# A nanobody against a Bacteroidota hydrogenase maturation protease

The nanobody covers a patch of helices and adjoining loops on the hydrogenase maturation protease of a Bacteroidota bacterium, where hydrophobic side chains lie among polar and charged ones. All structures and outcomes here come from prediction rather than experiment.

Target sequence: MSDGKRYTSPGDSERILFAGIGNLLRSDDGVGVALCRKLMPSEHRQILLAEMSIENYIGKINRMAPEKLILVDCVDFGRRPGYWRFLPVEELKETTFHTHHISLKTVSELFDMPVWVLGIQPRRLEFGESLSPDVQATTDHLAEMINASGGTACFNELSAAICLENQ

Starting nanobody: EVQLVESGGGLVQTGGSLRLSCTASGSISIFDLMGWYRQVPGTQYELVAGITNRGKTAYEDSVKGRFTISRDNAKNTLYLQMNSLKPEDTGMYYCAGKGPRAGSGSWGQGTQVTVSS

A model of the two together, with the target as the first chain:
């Protein structure tokens, strides 16, 4: 138990892996990779840029054995560009479109730890090396929030932010 | 370099069954993930069924309850039991193994499955 005797809470040492998914050459389809590139690695935050090949990293991720895995990806929620959700992968609807080649829900069943998705609604998916302004703004906001957080606190802040920002 | 060779494809009527086999030229224990893939028009392959070296399995929703993946490390063989086949299951099925290092993965040449009404 960690209380006033330590400078960190128990959740600050939890290892969380962020895996960035997407194609940087397809405009907002690169948002998962772009966000993860802005995240600062630390003793409790690991970053993996999976890009288009998340299934090639299943063995590596399972051997790394993070306590939790967050898949960061462009997801079509049918909402405004820059809308975002943070949810357990099991809660993704089967009708939610993904902009990449592999069903996140299917592939996630092969990981050995709890899997969450941080999904961001795109505006544009054609060739392009830049995020749309709305998607870029969300990316910057989430990166700042995540970099300021640690371990379990990151989960709590993401969950709380989605409740406030969806109002 | 491990080579993978599929077999067991063919023509079958709706409601029928097929068992696909994927025999390796060497040990399949080197693969973190093995799976059966179906090519989507264009350049994409979709994972139909997968199995890790720890025995976890996953299935695309359209085949759950009808398909069963298994691997036999002693025989260096991956299987896909396909039951209650539907015309929508028609396609070229590829066996693939993905290892821990870049370039350590393998793909087979594919076996055709055709389901007639």
């Amino acid at each position: 138990m960690s209380d006033g005797k330590r400078y960190t809470s128990p959740g600050d040492s939890e290892r969380i892996l962020f895996a960035g998914i997407g194609n940087l050459l397809r405009s907002d389809d690169g948002v998962g990779v772009a966000l993860c590139r802005k995240l600062m690695p630390s003793e409790h935050r690991q970053i993996l840029l999976a890009e288009m090949s998340i299934e090639n990293y299943i063995g590596k991720i399972n051997r790394m054995a993070p306590e939790k895995l967050i898949l960061v990806d462009c997801v079509d929620f049918g909402r405004r560009p820059g809308y975002w959700r943070f949810l357990p992968v099991e809660e993704l609807k089967e009708t939610t479109f993904h902009t990449h080649h592999i069903s996140l829900k299917t592939v996630s069943e092969l990981f050995d730890m709890p899997v969450w998705v941080l999904g961001i609604q795109p505006r544009r998916l054609e060739f392009g090396e830049s995020l749309s302004p709305d998607v870029q703004a969300t990316t910057d906001h989430l990166a700042e929030m995540i970099n300021a957080s640690g371990g379990t606190a990151c989960f709590n802040e993401l969950s709380a932010a989605i409740c406030l920002e969806n109002q | 370099e491990v080579q993978l060779v599929e077999s067991g494809g063919g023509l079958v009527q709706t409601g029928g069954s097929l068992r696909l086999s994927c025999t390796a030229s060497g040990s399949i224990s080197i693969f973190d993930l093995m799976g059966w893939y179906r090519q989507v028009p264009g350049t994409q392959y979709e994972l139909v069924a997968g199995i890790t070296n720890r025995g976890k399995t996953a299935y695309e929703d359209s085949v759950k309850g009808r398909f069963t993946i298994s691997r036999d490390n002693a025989k260096n063989t991956l299987y896909l039991q396909m039951n209650s086949l539907k015309p929508e299951d028609t396609g070229m099925y590829y066996c693939a193994g993905k290892g821990p290092r870049a370039g350590s993965g393998s793909w087979g040449q594919g076996t055709q499955v055709t389901v007639s009404s």

Numbering is sequential along each chain, not by an antibody scheme. Initially, the binder's CDR2 lies against target T106 and E109 through D112, CDR1 meets target G59 and R63, and CDR3 reaches target N56. Each variant is built on and compared with the template, the best design so far. All replacements are in the binder.

## R101I/G105S

Neither R101 nor G105, both in CDR3, holds a steady contact with the target. Replacing them together is predicted to be beneficial, and this variant becomes the template. I101 remains unengaged, S105 grazes target N56, and binder A102 now rests on target Y57. The loop may settle differently, but neither replacement can take the credit alone.

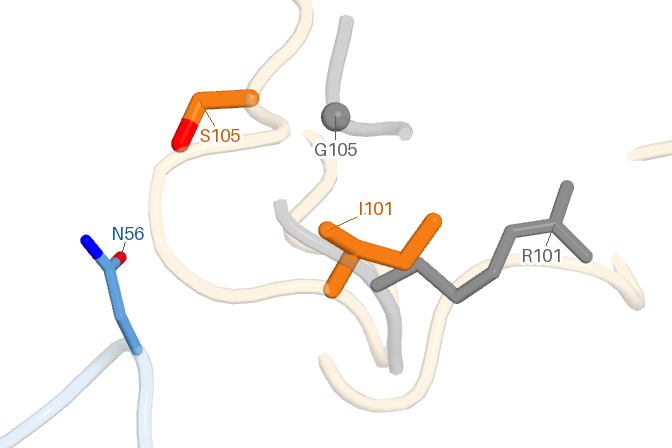
R101I and G105S with target N56, showing old side chains in gray, new ones in orange and target residues in blue. Only one of the repeated predictions is pictured each time, with dashes for its possible hydrogen bonds; the text follows the consensus of the predictions, so the two can differ.

## A58N/G103E

A58 in CDR2 nestles against target T106, E109 and L110, while G103 in CDR3 brushes target N56. Computed binding goes down sharply, and the template stands. The variant has no reliable docked position. Crowding at either site could be responsible.

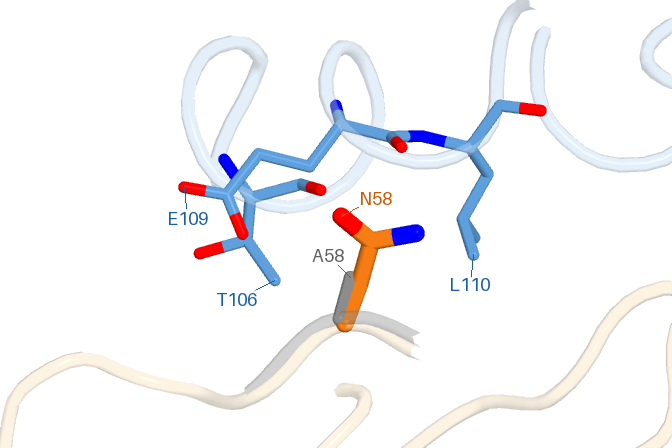
A58N overlaid on the template's pose, with target T106, E109 and L110.

## A58D

Aspartate replaces the alanine whose methyl group meets target T106, E109 and L110. The change is predicted to be severely damaging and is dropped. No convincing complex emerges, plausibly because a carboxylate is both too large for the space and repelled by target E109.

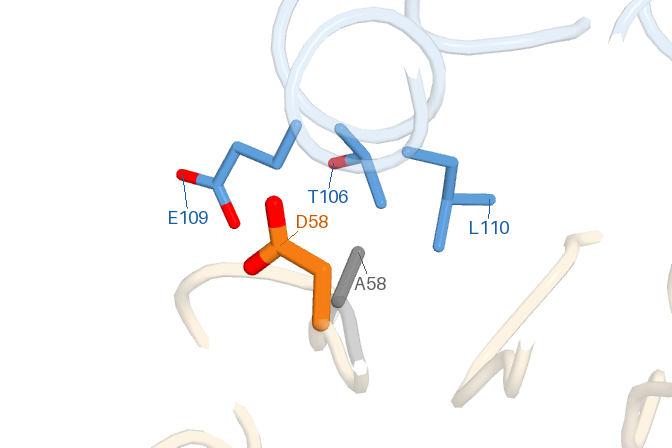
A58D overlaid on the template's pose, beside target T106, E109 and L110.

## A58T

Threonine brings an uncharged, branched side chain to the same contact with target T106, E109 and L110. It is predicted to diminish binding greatly, so alanine stays. The binder cannot be placed with confidence. Since no charge is added, a tight fit is the simplest explanation shared with aspartate.

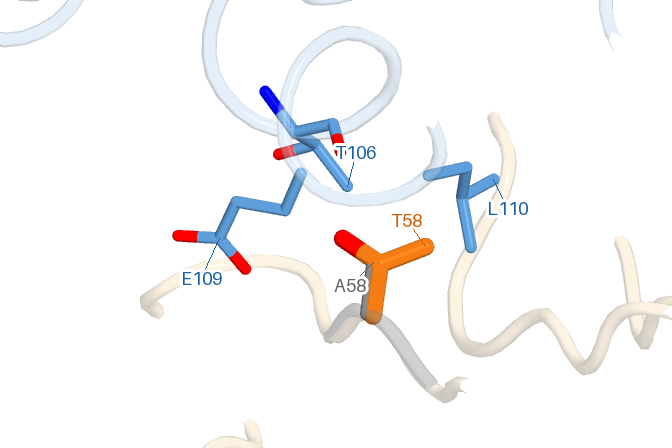
A58T superimposed on the template's pose, among target T106, E109 and L110.

## R54G/G99N

R54 in CDR2 forms a salt bridge with target D112, whereas G99 in CDR3 has no lasting partner. The pair is predicted to be strongly deleterious and is discarded. With no dependable pose to inspect, the cause could be the missing charge, the loss of glycine's backbone freedom in CDR3, or both.

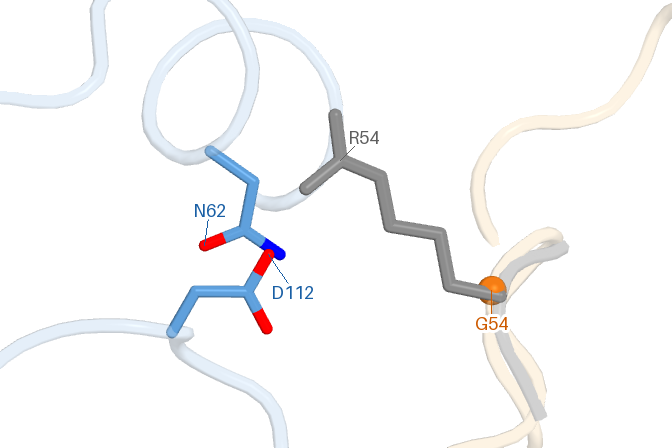
R54G with target N62 and D112.

## L33T

L33 in CDR1 leans on target L110. The smaller, more polar threonine is predicted to boost binding and enters the template. T33 lies against target I58 instead, and binder K56 picks up contact with target L110, although binder A102 leaves target Y57. The shorter side chain may let CDR1 and CDR2 share this hydrophobic surface more comfortably.

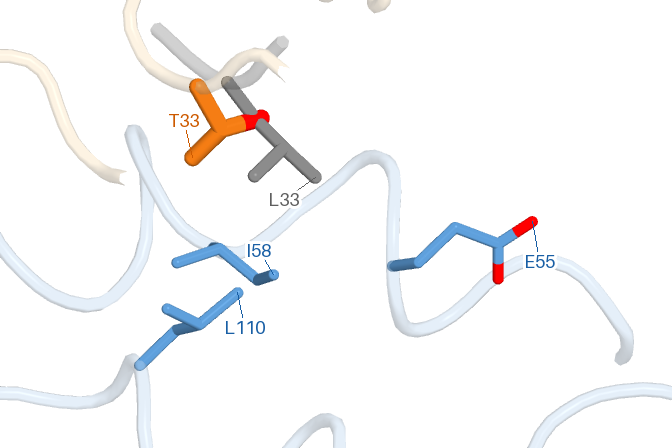
L33T with target E55, I58 and L110.

## G50P

G50 in CDR2 makes only glancing contact with target L110. With proline there, computed binding goes down steeply, and glycine is retained. P50 presses on target L110 and binder E60 gains a hydrogen bond to target T106, but binder L47 loses its packing against that threonine. The proline ring probably distorts the binder's strand at a cost that the new contacts cannot repay.

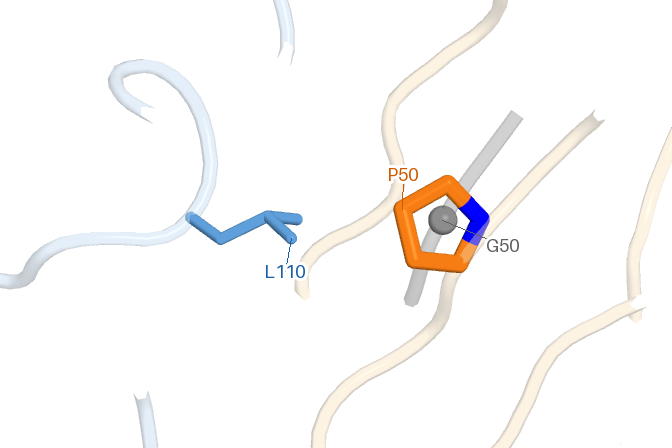
G50P beside target L110.

## T52M/A58S

Both CDR2 residues touch target L110, and A58 also meets target T106 and E109. This combination is predicted to be highly damaging, leaving the template unchanged. No trustworthy pose results. Serine fits the idea that position 58 has little spare room, but the long methionine could equally be at fault.

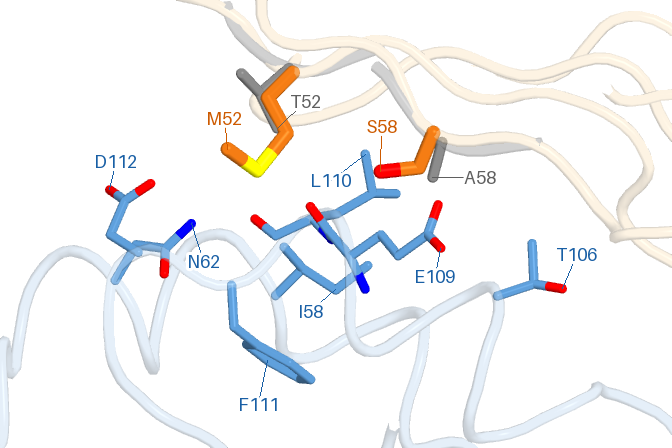
T52M/A58S overlaid on the template's pose, with target residues including I58, T106, E109 and L110.

## K98Y

K98 in CDR3 lies along target N56 and hydrogen-bonds to it. Tyrosine is predicted to diminish binding and is not kept. It contacts target E55 and N56 without that hydrogen bond, and binder T33 parts from target I58. These losses apparently outweigh a new hydrogen bond from binder E60 to target T106 and the return of binder A102 to target Y57.

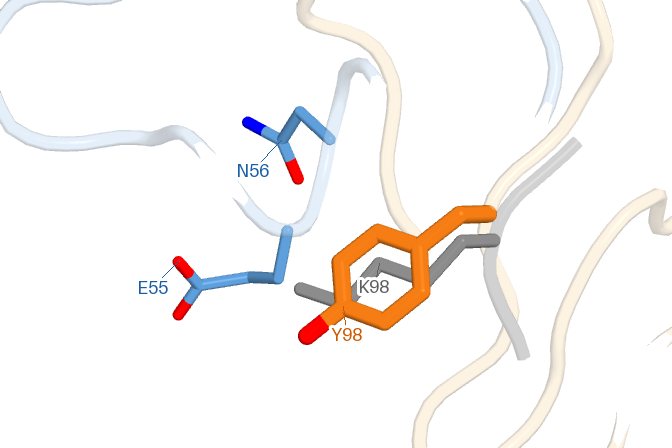
K98Y with target E55 and N56.

## T33A/I51Y

T33 in CDR1 rests on target I58, and I51 in CDR2 skims target L110. A large drop in computed binding follows, so both residues stay as they are. The variant's placement is uncertain. Alanine may give up useful packing, or tyrosine may disturb the support for CDR2, but the effects cannot be separated.

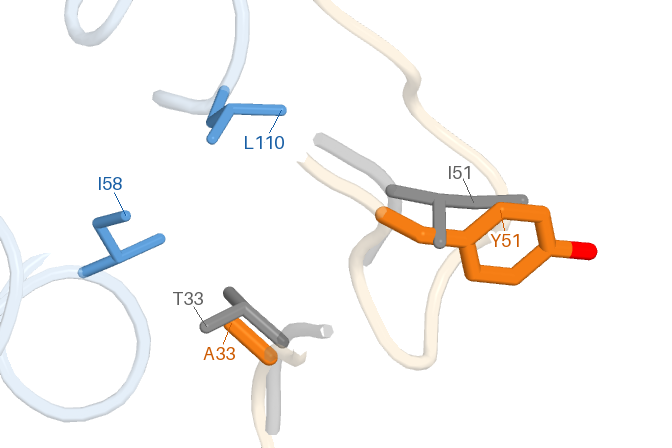
T33A/I51Y with target I58 and L110.

## T33L/S105G

These replacements restore the starting residues where T33 meets target I58 and S105 lightly touches target N56. The reversal is predicted to be deleterious, and the template holds. L33 returns to target L110, and G105 has no steady contact. Binder L47 also leaves target T106, and binder K98 loses its hydrogen bond to target N56. This agrees with the earlier preference for T33, while leaving the contribution of S105 unresolved.

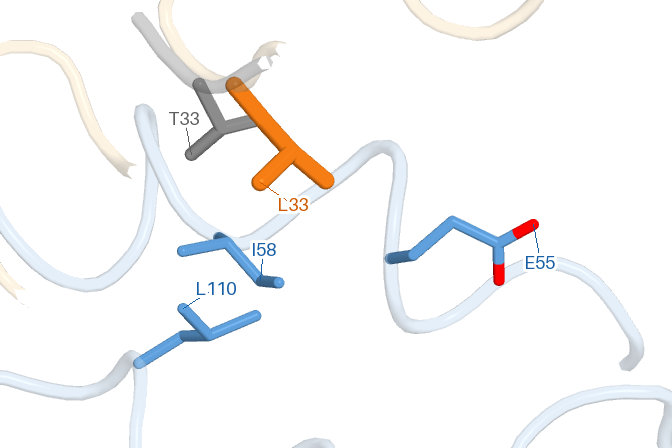
T33L with target E55, I58 and L110.

## N53S

N53 sits in CDR2 without consistently touching the target. Serine is predicted to be neutral and is not carried forward. S53 is similarly unengaged, which probably explains the tolerance. Binder A102 regains target Y57, with no evident benefit.

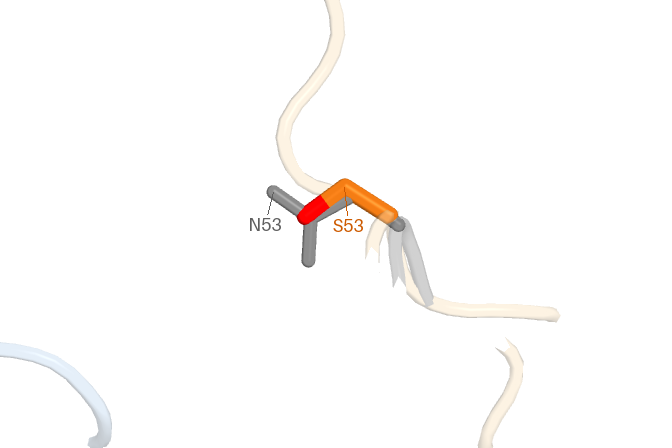
N53S, with no target residue near enough to be drawn.

## A58I

Isoleucine puts a larger hydrocarbon where A58 meets target T106, E109 and L110. Computed binding falls far below that of the template, which is retained. Once more there is no credible docked structure. Charged, polar and hydrophobic replacements all fare badly here, suggesting that size is the main constraint.

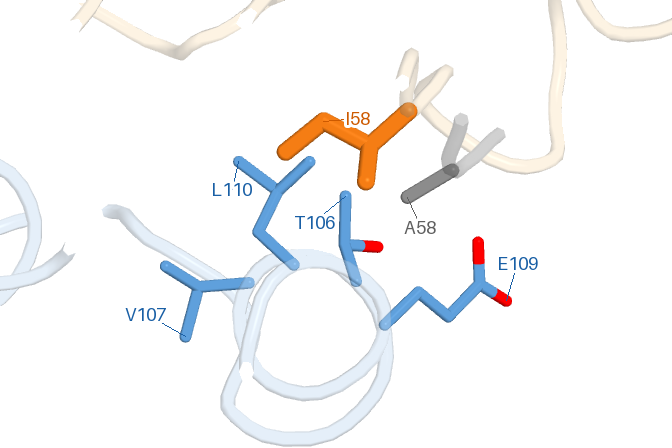
A58I overlaid on the template's pose, with target T106, V107, E109 and L110.

## G103P

In the current template, G103 of CDR3 has no stable target contact. Proline is predicted to be advantageous and is adopted. P103 sits against target Y57 and makes a backbone hydrogen bond to target N56. Nearby, binder P100 gains a backbone hydrogen bond to target R63, and binder A102 settles on target Y57 and K60. Proline restricts backbone rotation and likely holds the loop in a shape that matches this helix.

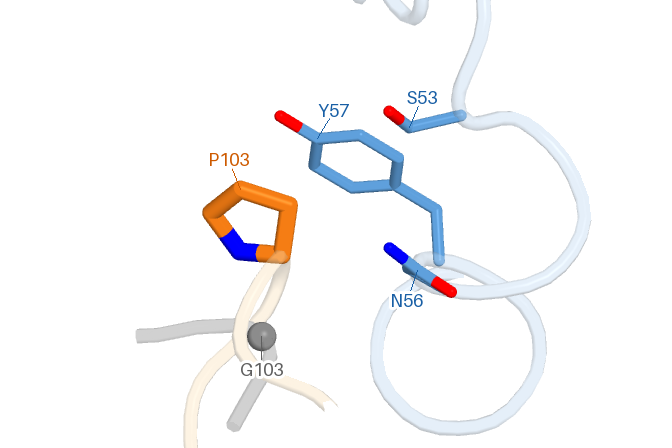
G103P with target S53, N56 and Y57.

## T52I/P103I

T52 in CDR2 contacts target L110, while P103 in CDR3 engages target N56 and Y57. Isoleucine at both sites is predicted to diminish binding severely, and the variant is set aside. I52 still touches target L110, and binder K56 gains a hydrogen bond to the backbone of target E109. However, I103 disengages, and binder L47, P100 and A102 lose target V107, R63 and Y57, respectively. This suggests a loosened CDR3, though a cost from T52I cannot be excluded.

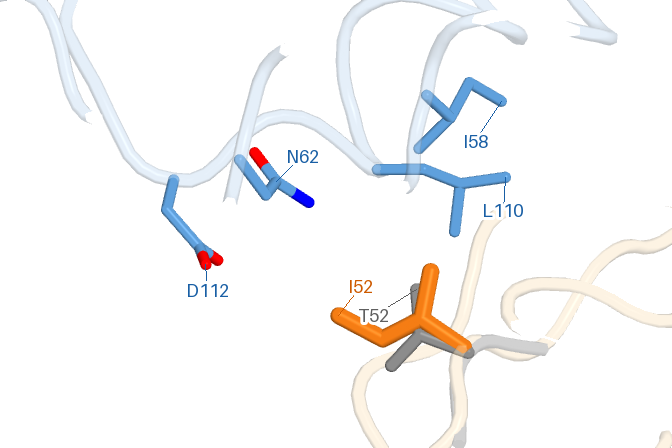
T52I with target I58, N62, L110 and D112.

## The resulting design and the target's preferences

The best design carries L33T/R101I/G103P/G105S and is predicted to bind far better than the starting nanobody, with a confidently modelled interface.

Final sequence: EVQLVESGGGLVQTGGSLRLSCTASGSISIFDTMGWYRQVPGTQYELVAGITNRGKTAYEDSVKGRFTISRDNAKNTLYLQMNSLKPEDTGMYYCAGKGPIAPSSSWGQGTQVTVSS

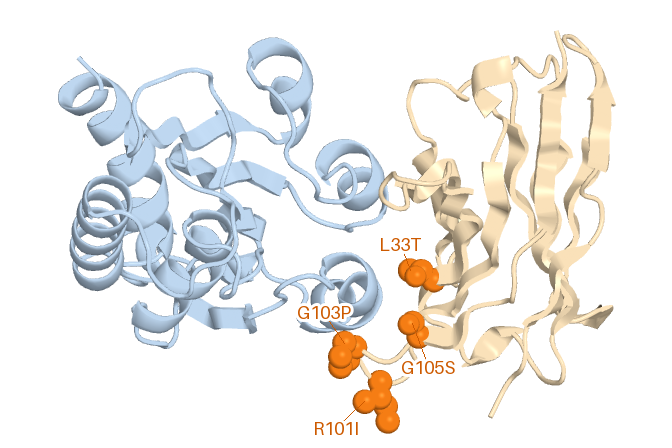
The final complex, with the target in pale blue, the binder in pale orange and the side chains of L33T/R101I/G103P/G105S as orange spheres.

Against the target helix bearing T106, V107, E109 and L110, the predictions favor a close fit from binder L47, T52 and A58, with glycine kept at binder position 50. Complementary charges surround this patch: binder R54 and K56 pair with target D112, binder K64 with target E109, and binder D61 with target K105. None of these salt bridges is tested alone.

Along the target helix spanning N56 to R63, the predictions favor a compact threonine at binder position 33 against target I58, a hydrogen-bonding lysine at binder position 98 for target N56, and proline at binder position 103 against target Y57. Binder D32, P100 and A102 complete this contact.

The changes to avoid, by prediction, are a larger side chain at binder position 58, proline at 50 and tyrosine at 98. Enlarging binder T52 or removing the charge of binder R54 also looks risky, although that evidence comes only from paired replacements.